The target was the protein TusB from Enterobacterales: MLHTLMTSPFRCDLSAILRLLAAGDDVLLLQDGVIAALDGSAPLEALLKAPINLYVLKEDLEARGLLAQISPRATVVGYTDFIQLAVRNPQQMAW

The starting design was a 73-residue minibinder: GRADLIRQFDDVDDQMEAVTLGTMAELQEVQADAKRARRSPAEGIAKTGDAFISTMEALIKRMLDLRRRILAA

Modelled complex:
């Protein structure tokens, strides 16, 4: 399943997201959701307790000046990678 | 002023969200239509992907410009 987080993890029901994560799920952080990829952050640690694949959109990091502060445990991806993630995941959830 | 620039930044951000959600829905439709027609979805995926990338690159360029102006204000 693909989960897209487009809002700040501090302004959404993160616990609802965490309850729905399953092993092997793809989580893509977009827009304000990219804050969850910040190195040392509580949302990052919470997400990575599940064995999921964590992705963060480069362009949204750049727009917010955050590219240098993201954890190496999140994979930085571009818009082409977004298309590939959406195509390979028939089940999707937007947060 | 700065407040007006922040409102414009938020408006562009809202547009990017709408384009992202619309693209996700369109990709699902393209794949479902191809399956029903017993045809490859590759052309439709590429067309949808190219349109998405073109639109998002224009919007992100505007966001970067607004960010620069907000920081300078």
């Amino acid at each position: 399943m693909l989960h897209t987080l487009m809002t700040s993890p501090f302004r959404c029901d993160l616990s609802a997201i965490l309850r729905l994560l399953a092993a092997g799920d793809d989580v893509l952080l977009l827009q304000d959701g990219v804050i969850a990829a910040l190195d040392g952050s509580a949302p990052l640690e919470a997400l990575l307790k599940a064995p999921i694949n964590l992705y963060v959109l480069k362009e949204d990091l750049e727009a917010r000046g955050l590219l240098a502060q993201i954890s190496p445990r999140a994979t930085v991806v571009g818009y082409t990678d977004f298309i590939q993630l959406a195509v390979r995941n028939p089940q999707q959830m937007a947060w | 002023g700065r407040a007006d620039l922040i409102r414009q930044f938020d408006d562009v951000d809202d547009q990017m969200e709408a384009v992202t959600l619309g693209t996700m829905a369109e990709l699902q439709e393209v794949q479902a239509d191809a399956k029903r027609a017993r045809r490859s979805p590759a052309e439709g995926i590429a067309k949808t992907g190219d349109a998405f990338i073109s639109t998002m690159e224009a919007l992100i360029k505007r966001m970067l410009d607004l960010r620069r102006r907000i920081l300078a204000a």

All structures and binding effects described here were computed, and none was measured.

## Variant 1: positions 45 and 67

The first variant changed binder isoleucine 45 to alanine and arginine 67 to proline, both in helix 2. Ile45 had rested against target Val87, and Arg67 had hydrogen-bonded to the backbone of target Ala63.

The pair likely made a looser binder than the starting design and was dropped. Ala45 only grazed target Ile83 and Val87, while Pro67 held no stable contact. Lost packing or proline's tendency to disrupt helices could have been responsible.

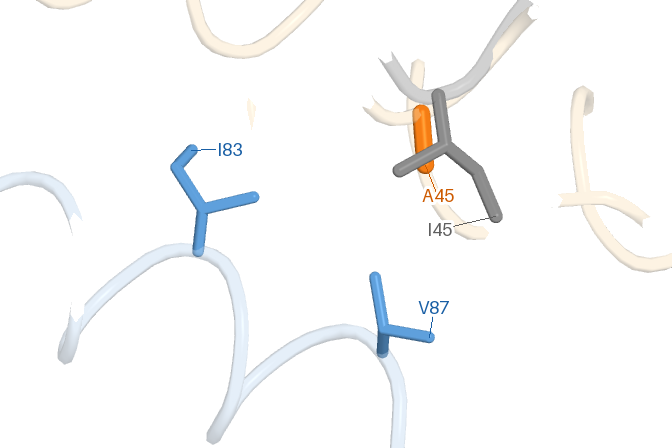
Binder isoleucine 45 to alanine, with the old side chain gray, the new one orange, and target Ile83 and Val87 blue. Throughout, dashed lines are the polar contacts of just the one model drawn; some don't hold up in repeat predictions, and the text doesn't count them.

## Variant 2: positions 24 and 56

Next came methionine 24 to asparagine in helix 1 and methionine 56 to valine in helix 2. Binder Met24 had touched target Thr4, Phe82 and Gln92, while Met56 lay against target Tyr79.

The takeaway was that predicted binding deteriorated sharply, so the starting design stayed. The variant could not be placed reliably on the target. A polar amide and a short, branched side chain may each have been a poor substitute for flexible, nonpolar methionine.

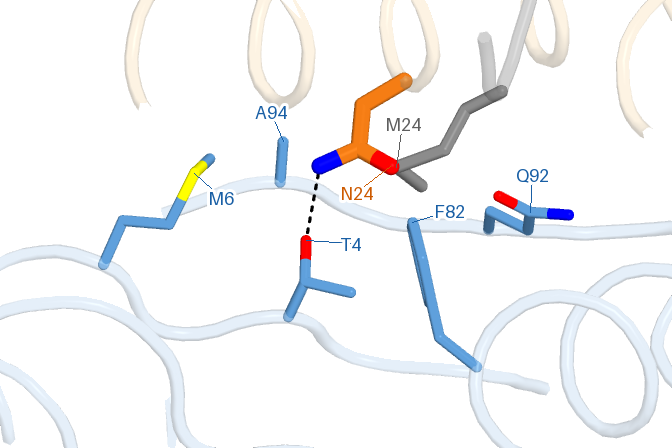
Binder methionine 24 to asparagine, with target Thr4, Phe82 and Gln92.

## Variant 3: positions 45 and 60

This variant changed isoleucine 45 to phenylalanine and isoleucine 60 to threonine. These helix 2 residues had contacted target Val87 and Glu59, respectively.

The mutations kept computed affinity about unchanged and were not retained. Both contacts survived, and Thr60 added a hydrogen bond to target Tyr79, but binder Leu27 lost target Ile83. Gains and losses may have cancelled.

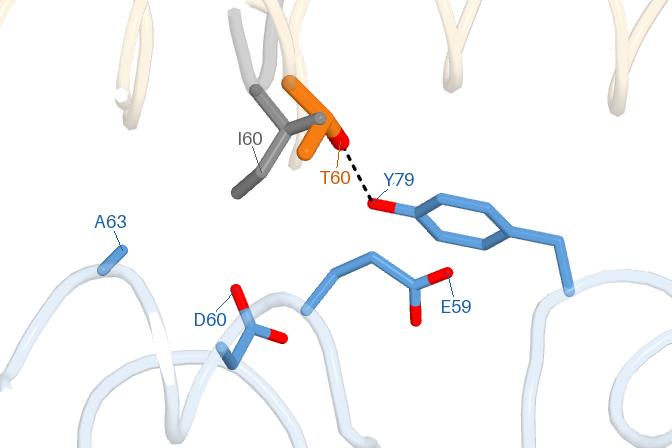
Binder isoleucine 60 to threonine, with target Glu59 and Tyr79.

## Variant 4: position 60

A single mutation, isoleucine 60 to leucine, altered the binder residue lying against target Glu59.

It rendered the binder more potent in predicted binding, giving a new best design so far. Leu60 still touched target Glu59, and a few contacts elsewhere disappeared, so the contacts did not explain the gain.

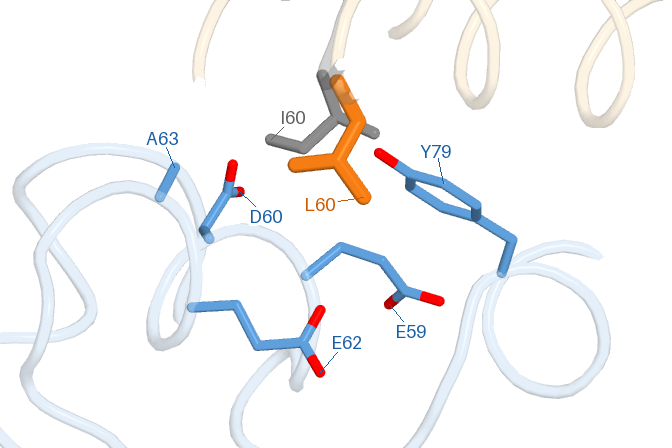
Binder isoleucine 60 to leucine, with target Glu59, Ala63 and Tyr79.

## Variant 5: positions 24 and 60

Methionine 24 to leucine was paired with leucine 60 to tyrosine. Met24 had reached target Thr4, Phe82 and Gln92, and Leu60 had met target Glu59.

Incorporating both was not expected to alter affinity appreciably, and neither was kept. Leu24 retained only target Phe82, while Tyr60 touched target Glu59 and hydrogen-bonded to Glu62. That bond may have earned little because it replaced bonds to water.

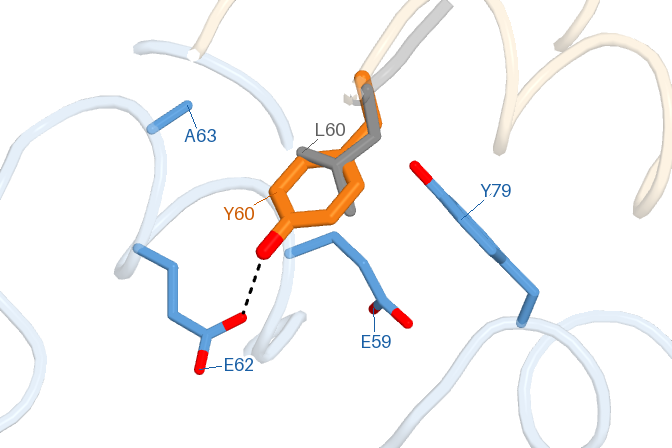
Binder leucine 60 to tyrosine, with target Glu59 and Glu62.

## Variant 6: positions 24, 45 and 64

This variant combined methionine 24 to leucine, isoleucine 45 to arginine and leucine 64 to phenylalanine. Met24 had covered the patch around target Phe82, Ile45 had met target Val87, and Leu64 in helix 2 had brushed target Glu62 and Ala63.

The result was likely a much looser binder than the best design so far, and it was discarded. Leu24 touched target Phe82, Arg45 met target Val87, and Phe64 pressed against target Glu62 and Ala63. A charge beside nonpolar valine was one plausible cost, and the bulky ring another.

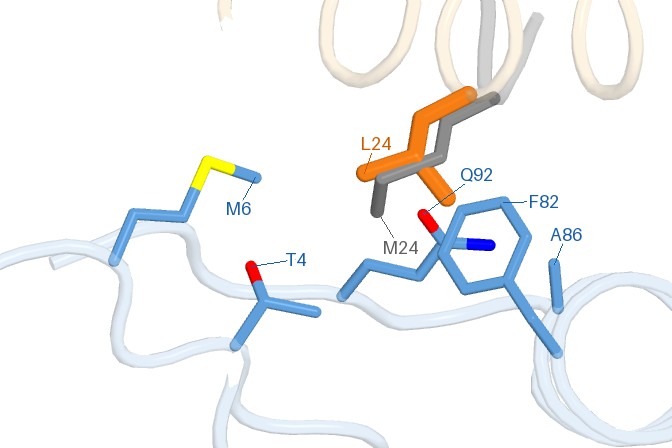
Binder methionine 24 to leucine, with target Thr4, Phe82 and Gln92.

## Variant 7: positions 31 and 64

Here binder glutamine 31 to methionine, in helix 1, accompanied leucine 64 to phenylalanine. The glutamine had leaned on target Val87, and the leucine had skimmed target Glu62 and Ala63.

The upshot was weaker modelled binding, and the pair was set aside. Met31 kept target Val87 and Phe64 made fuller contact with both target neighbours, but binder Glu57 lost target Tyr79. Appearing in two weakened variants made Phe64 suspect, although it was never tested alone.

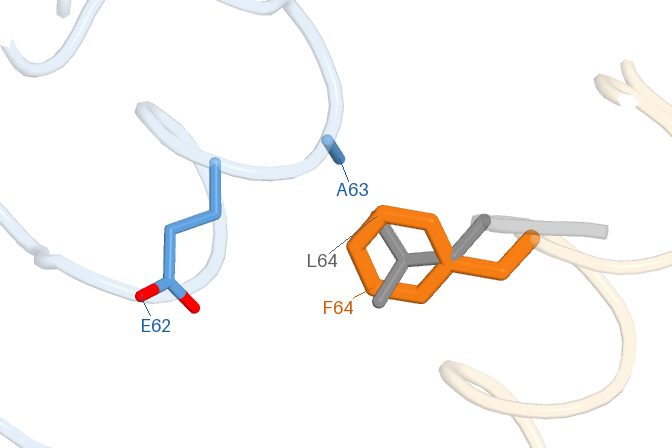
Binder leucine 64 to phenylalanine, with target Glu62 and Ala63.

## Variant 8: position 57

Glutamate 57 to lysine reversed the charge of a helix 2 residue resting on target Tyr79.

This left predicted affinity essentially unchanged, so glutamate stayed. Lys57 touched the same tyrosine, suggesting that the contact depended more on the side chain's carbon stem than on its charge.

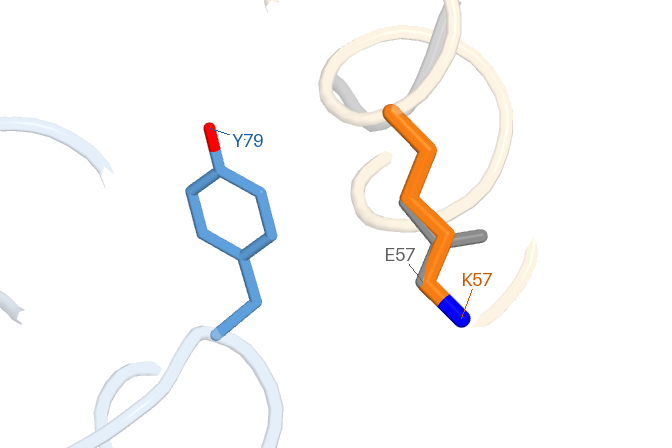
Binder glutamate 57 to lysine, with target Tyr79.

## Variant 9: positions 17, 24 and 28

Helix 1 received glutamate 17 to isoleucine, methionine 24 to serine and glutamine 28 to phenylalanine. Glu17 had touched target Met6, Met24 had covered the target's Phe82 patch, and Gln28 had hydrogen-bonded to the backbone of target Pro90.

The binder emerged neither more nor less potent in computed binding, and the mutations were dropped. Ile17 contacted target Met6 and Gln31, Ser24 hydrogen-bonded to target Gln92, and Phe28 scarcely reached target Pro90. Binder Thr23 now met target Phe82, perhaps helping to offset the missing methionine.

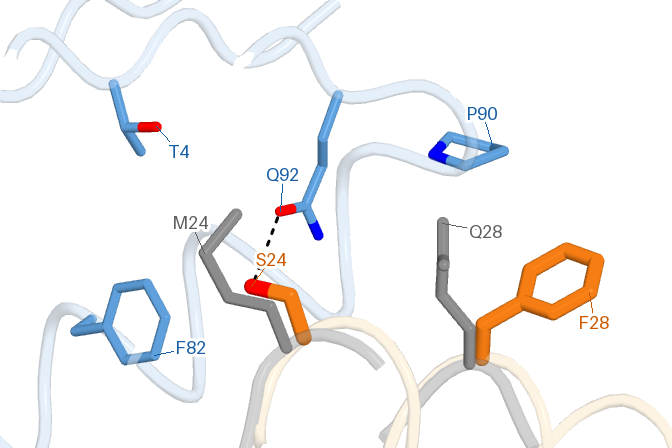
Binder methionine 24 to serine and glutamine 28 to phenylalanine, with target Phe82, Pro90 and Gln92.

## Variant 10: positions 31, 56 and 60

The binder mutations were glutamine 31 to tryptophan, methionine 56 to tyrosine and leucine 60 to arginine. The old residues had touched target Val87, Tyr79 and Glu59, respectively.

Incorporating them was predicted to reduce affinity greatly, and they were rejected. No dependable binding arrangement emerged. Three larger side chains may have crowded the interface, but none could be blamed individually.

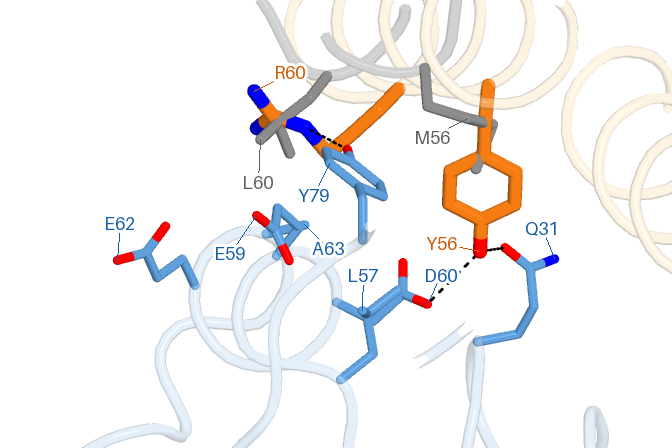
Binder methionine 56 to tyrosine and leucine 60 to arginine, with target Glu59 and Tyr79.

## Variant 11: position 56

Methionine 56 to isoleucine was tested alone, at a binder position resting against target Tyr79.

It likely made a far looser binder than the best design so far, so methionine remained. Ile56 still touched the tyrosine, although binder Glu57 no longer did. Isoleucine branches close to the backbone and perhaps could not follow the ring as flexible methionine did.

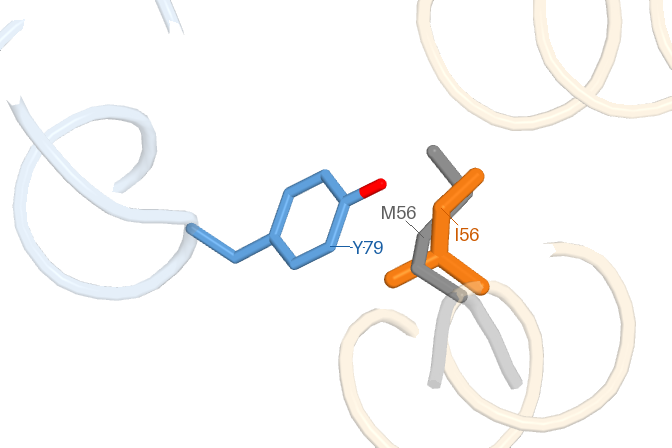
Binder methionine 56 to isoleucine, with target Tyr79.

## Variant 12: positions 17, 24 and 63

This variant joined glutamate 17 to arginine, methionine 24 to leucine and methionine 63 to arginine. Glu17 had contacted target Met6, Met24 had covered the target's Phe82 patch, and Met63 in helix 2 had grazed target Ala63.

The takeaway was improved predicted binding, and this became the best design so far. Arg17 kept target Met6 and Leu24 kept target Phe82, while binder Ile53 and Leu60 gained target Tyr79. Yet Arg63 sat near the like-charged target Arg64, which lost its salt bridge to binder Asp13. These mixed changes offered no clear explanation.

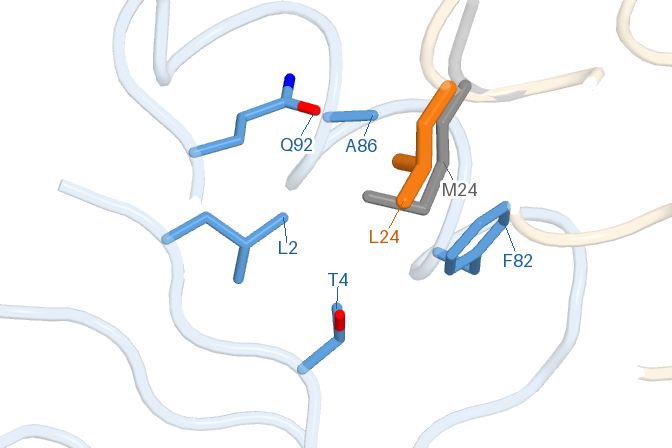
Binder methionine 24 to leucine, with target Thr4, Phe82 and Ala86.

## Variant 13: position 24

Leucine 24 to asparagine replaced a binder residue lying against target Phe82.

The mutation rendered modelled binding far less potent and was discarded. No trustworthy bound structure was found. The similarly sized amide probably gave up nonpolar packing without finding a polar partner, unlike the smaller serine, which had bonded to target Gln92 in variant 9.

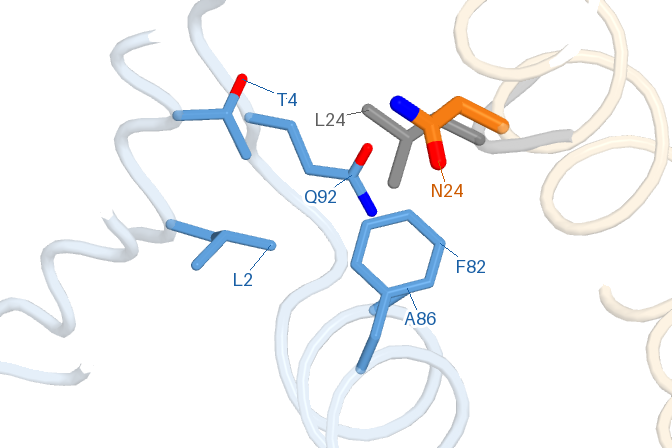
Binder leucine 24 to asparagine, overlaid on the earlier design's pose, with target Phe82 and Gln92.

## Variant 14: position 45

Isoleucine 45 to tyrosine changed a binder contact with target Val87.

Incorporating it was expected to reduce affinity, so isoleucine stayed. Tyr45 still met the valine, which gained binder Leu27 but lost binder Gln31. Because phenylalanine had been tolerated in variant 3, albeit with another mutation, the hydroxyl may have suited this nonpolar spot less than the ring did.

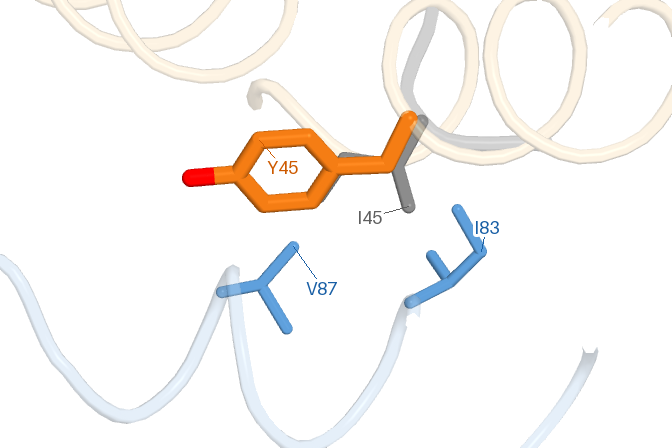
Binder isoleucine 45 to tyrosine, with target Ile83 and Val87.

## Variant 15: positions 20 and 60

Threonine 20 to lysine, in helix 1, came with leucine 60 to asparagine. Thr20 had touched target Met6 and Phe82, and Leu60 had touched target Glu59 and Tyr79.

Together they likely made a tighter binder, which became the best design so far. Lys20 lay along target Met6, Leu30 and Phe82, hydrogen-bonded to target Gln31 and formed a salt bridge with target Asp60. Asn60 kept only target Glu59. Lysine's nonpolar stem and charged tip plausibly suited this mixed surface, though its contribution was not isolated.

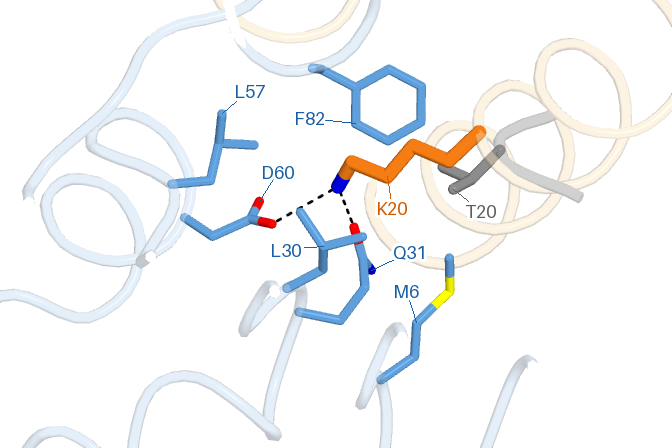
Binder threonine 20 to lysine, with target Met6, Leu30, Gln31, Asp60 and Phe82.

## Variant 16: positions 20 and 49

Lysine 20 to alanine was combined with glycine 49 to alanine in helix 2. Lys20 had spanned the target surface from Phe82 to Asp60, while Gly49 had hardly reached target Ile83.

Predicted binding held about steady, and the pair was not adopted. Ala20 kept only target Phe82, which binder Thr23 now also touched, and Ala49 settled against target Ile83. Either the new packing compensated, or lysine mattered less than its contacts suggested.

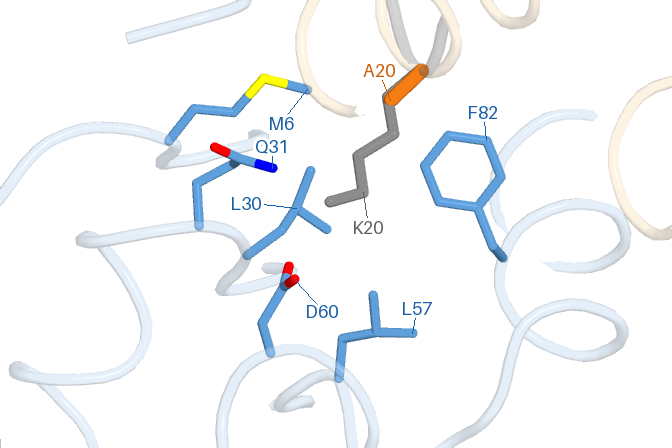
Binder lysine 20 to alanine, with target Gln31, Asp60 and Phe82.

## What the predictions favored

The best design overall was variant 15: GRADLIRQFDDVDDQMRAVKLGTLAELQEVQADAKRARRSPAEGIAKTGDAFISTMEALNKRRLDLRRRILAA

It differed from the start by Arg17, Lys20, Leu24, Asn60 and Arg63, and was predicted to bind far better, with a confidently modelled interface. In this complex, binder Arg63 formed a salt bridge with target Asp60, and binder Asp13 paired with target Arg64.

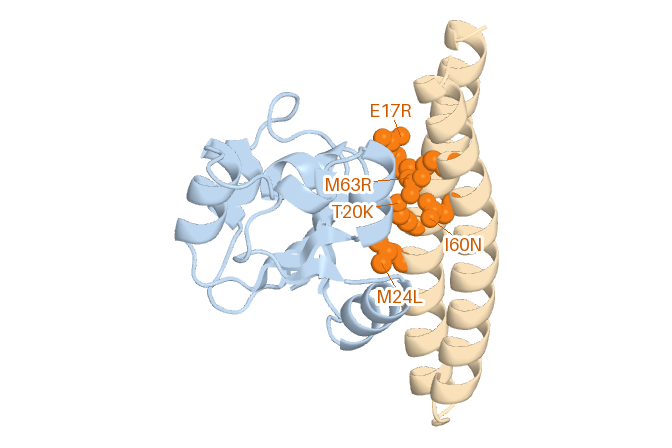
The final complex, with the target pale blue, the binder pale orange and side chains differing from the start as orange spheres.

The predictions favored nonpolar side chains against the target helix bearing Tyr79, Phe82, Ile83 and Val87. On the binder, that meant methionine at 56, leucine or methionine at 24 and isoleucine at 45, alongside the never-mutated Leu27 and Phe52. Near target Gln31 and Asp60, they favored combinations containing long, positive side chains at binder positions 17, 20 and 63, although none was shown to be essential. Binder position 57 accepted either charge, and 60 accepted both polar and nonpolar residues.

The clearest things to avoid in the binder were asparagine at 24, isoleucine at 56 and, less severely, tyrosine at 45. Alanine or arginine at 45, valine or tyrosine at 56, phenylalanine at 64 and proline at 67 also warranted caution, though their predicted losses came only in combination with other mutations.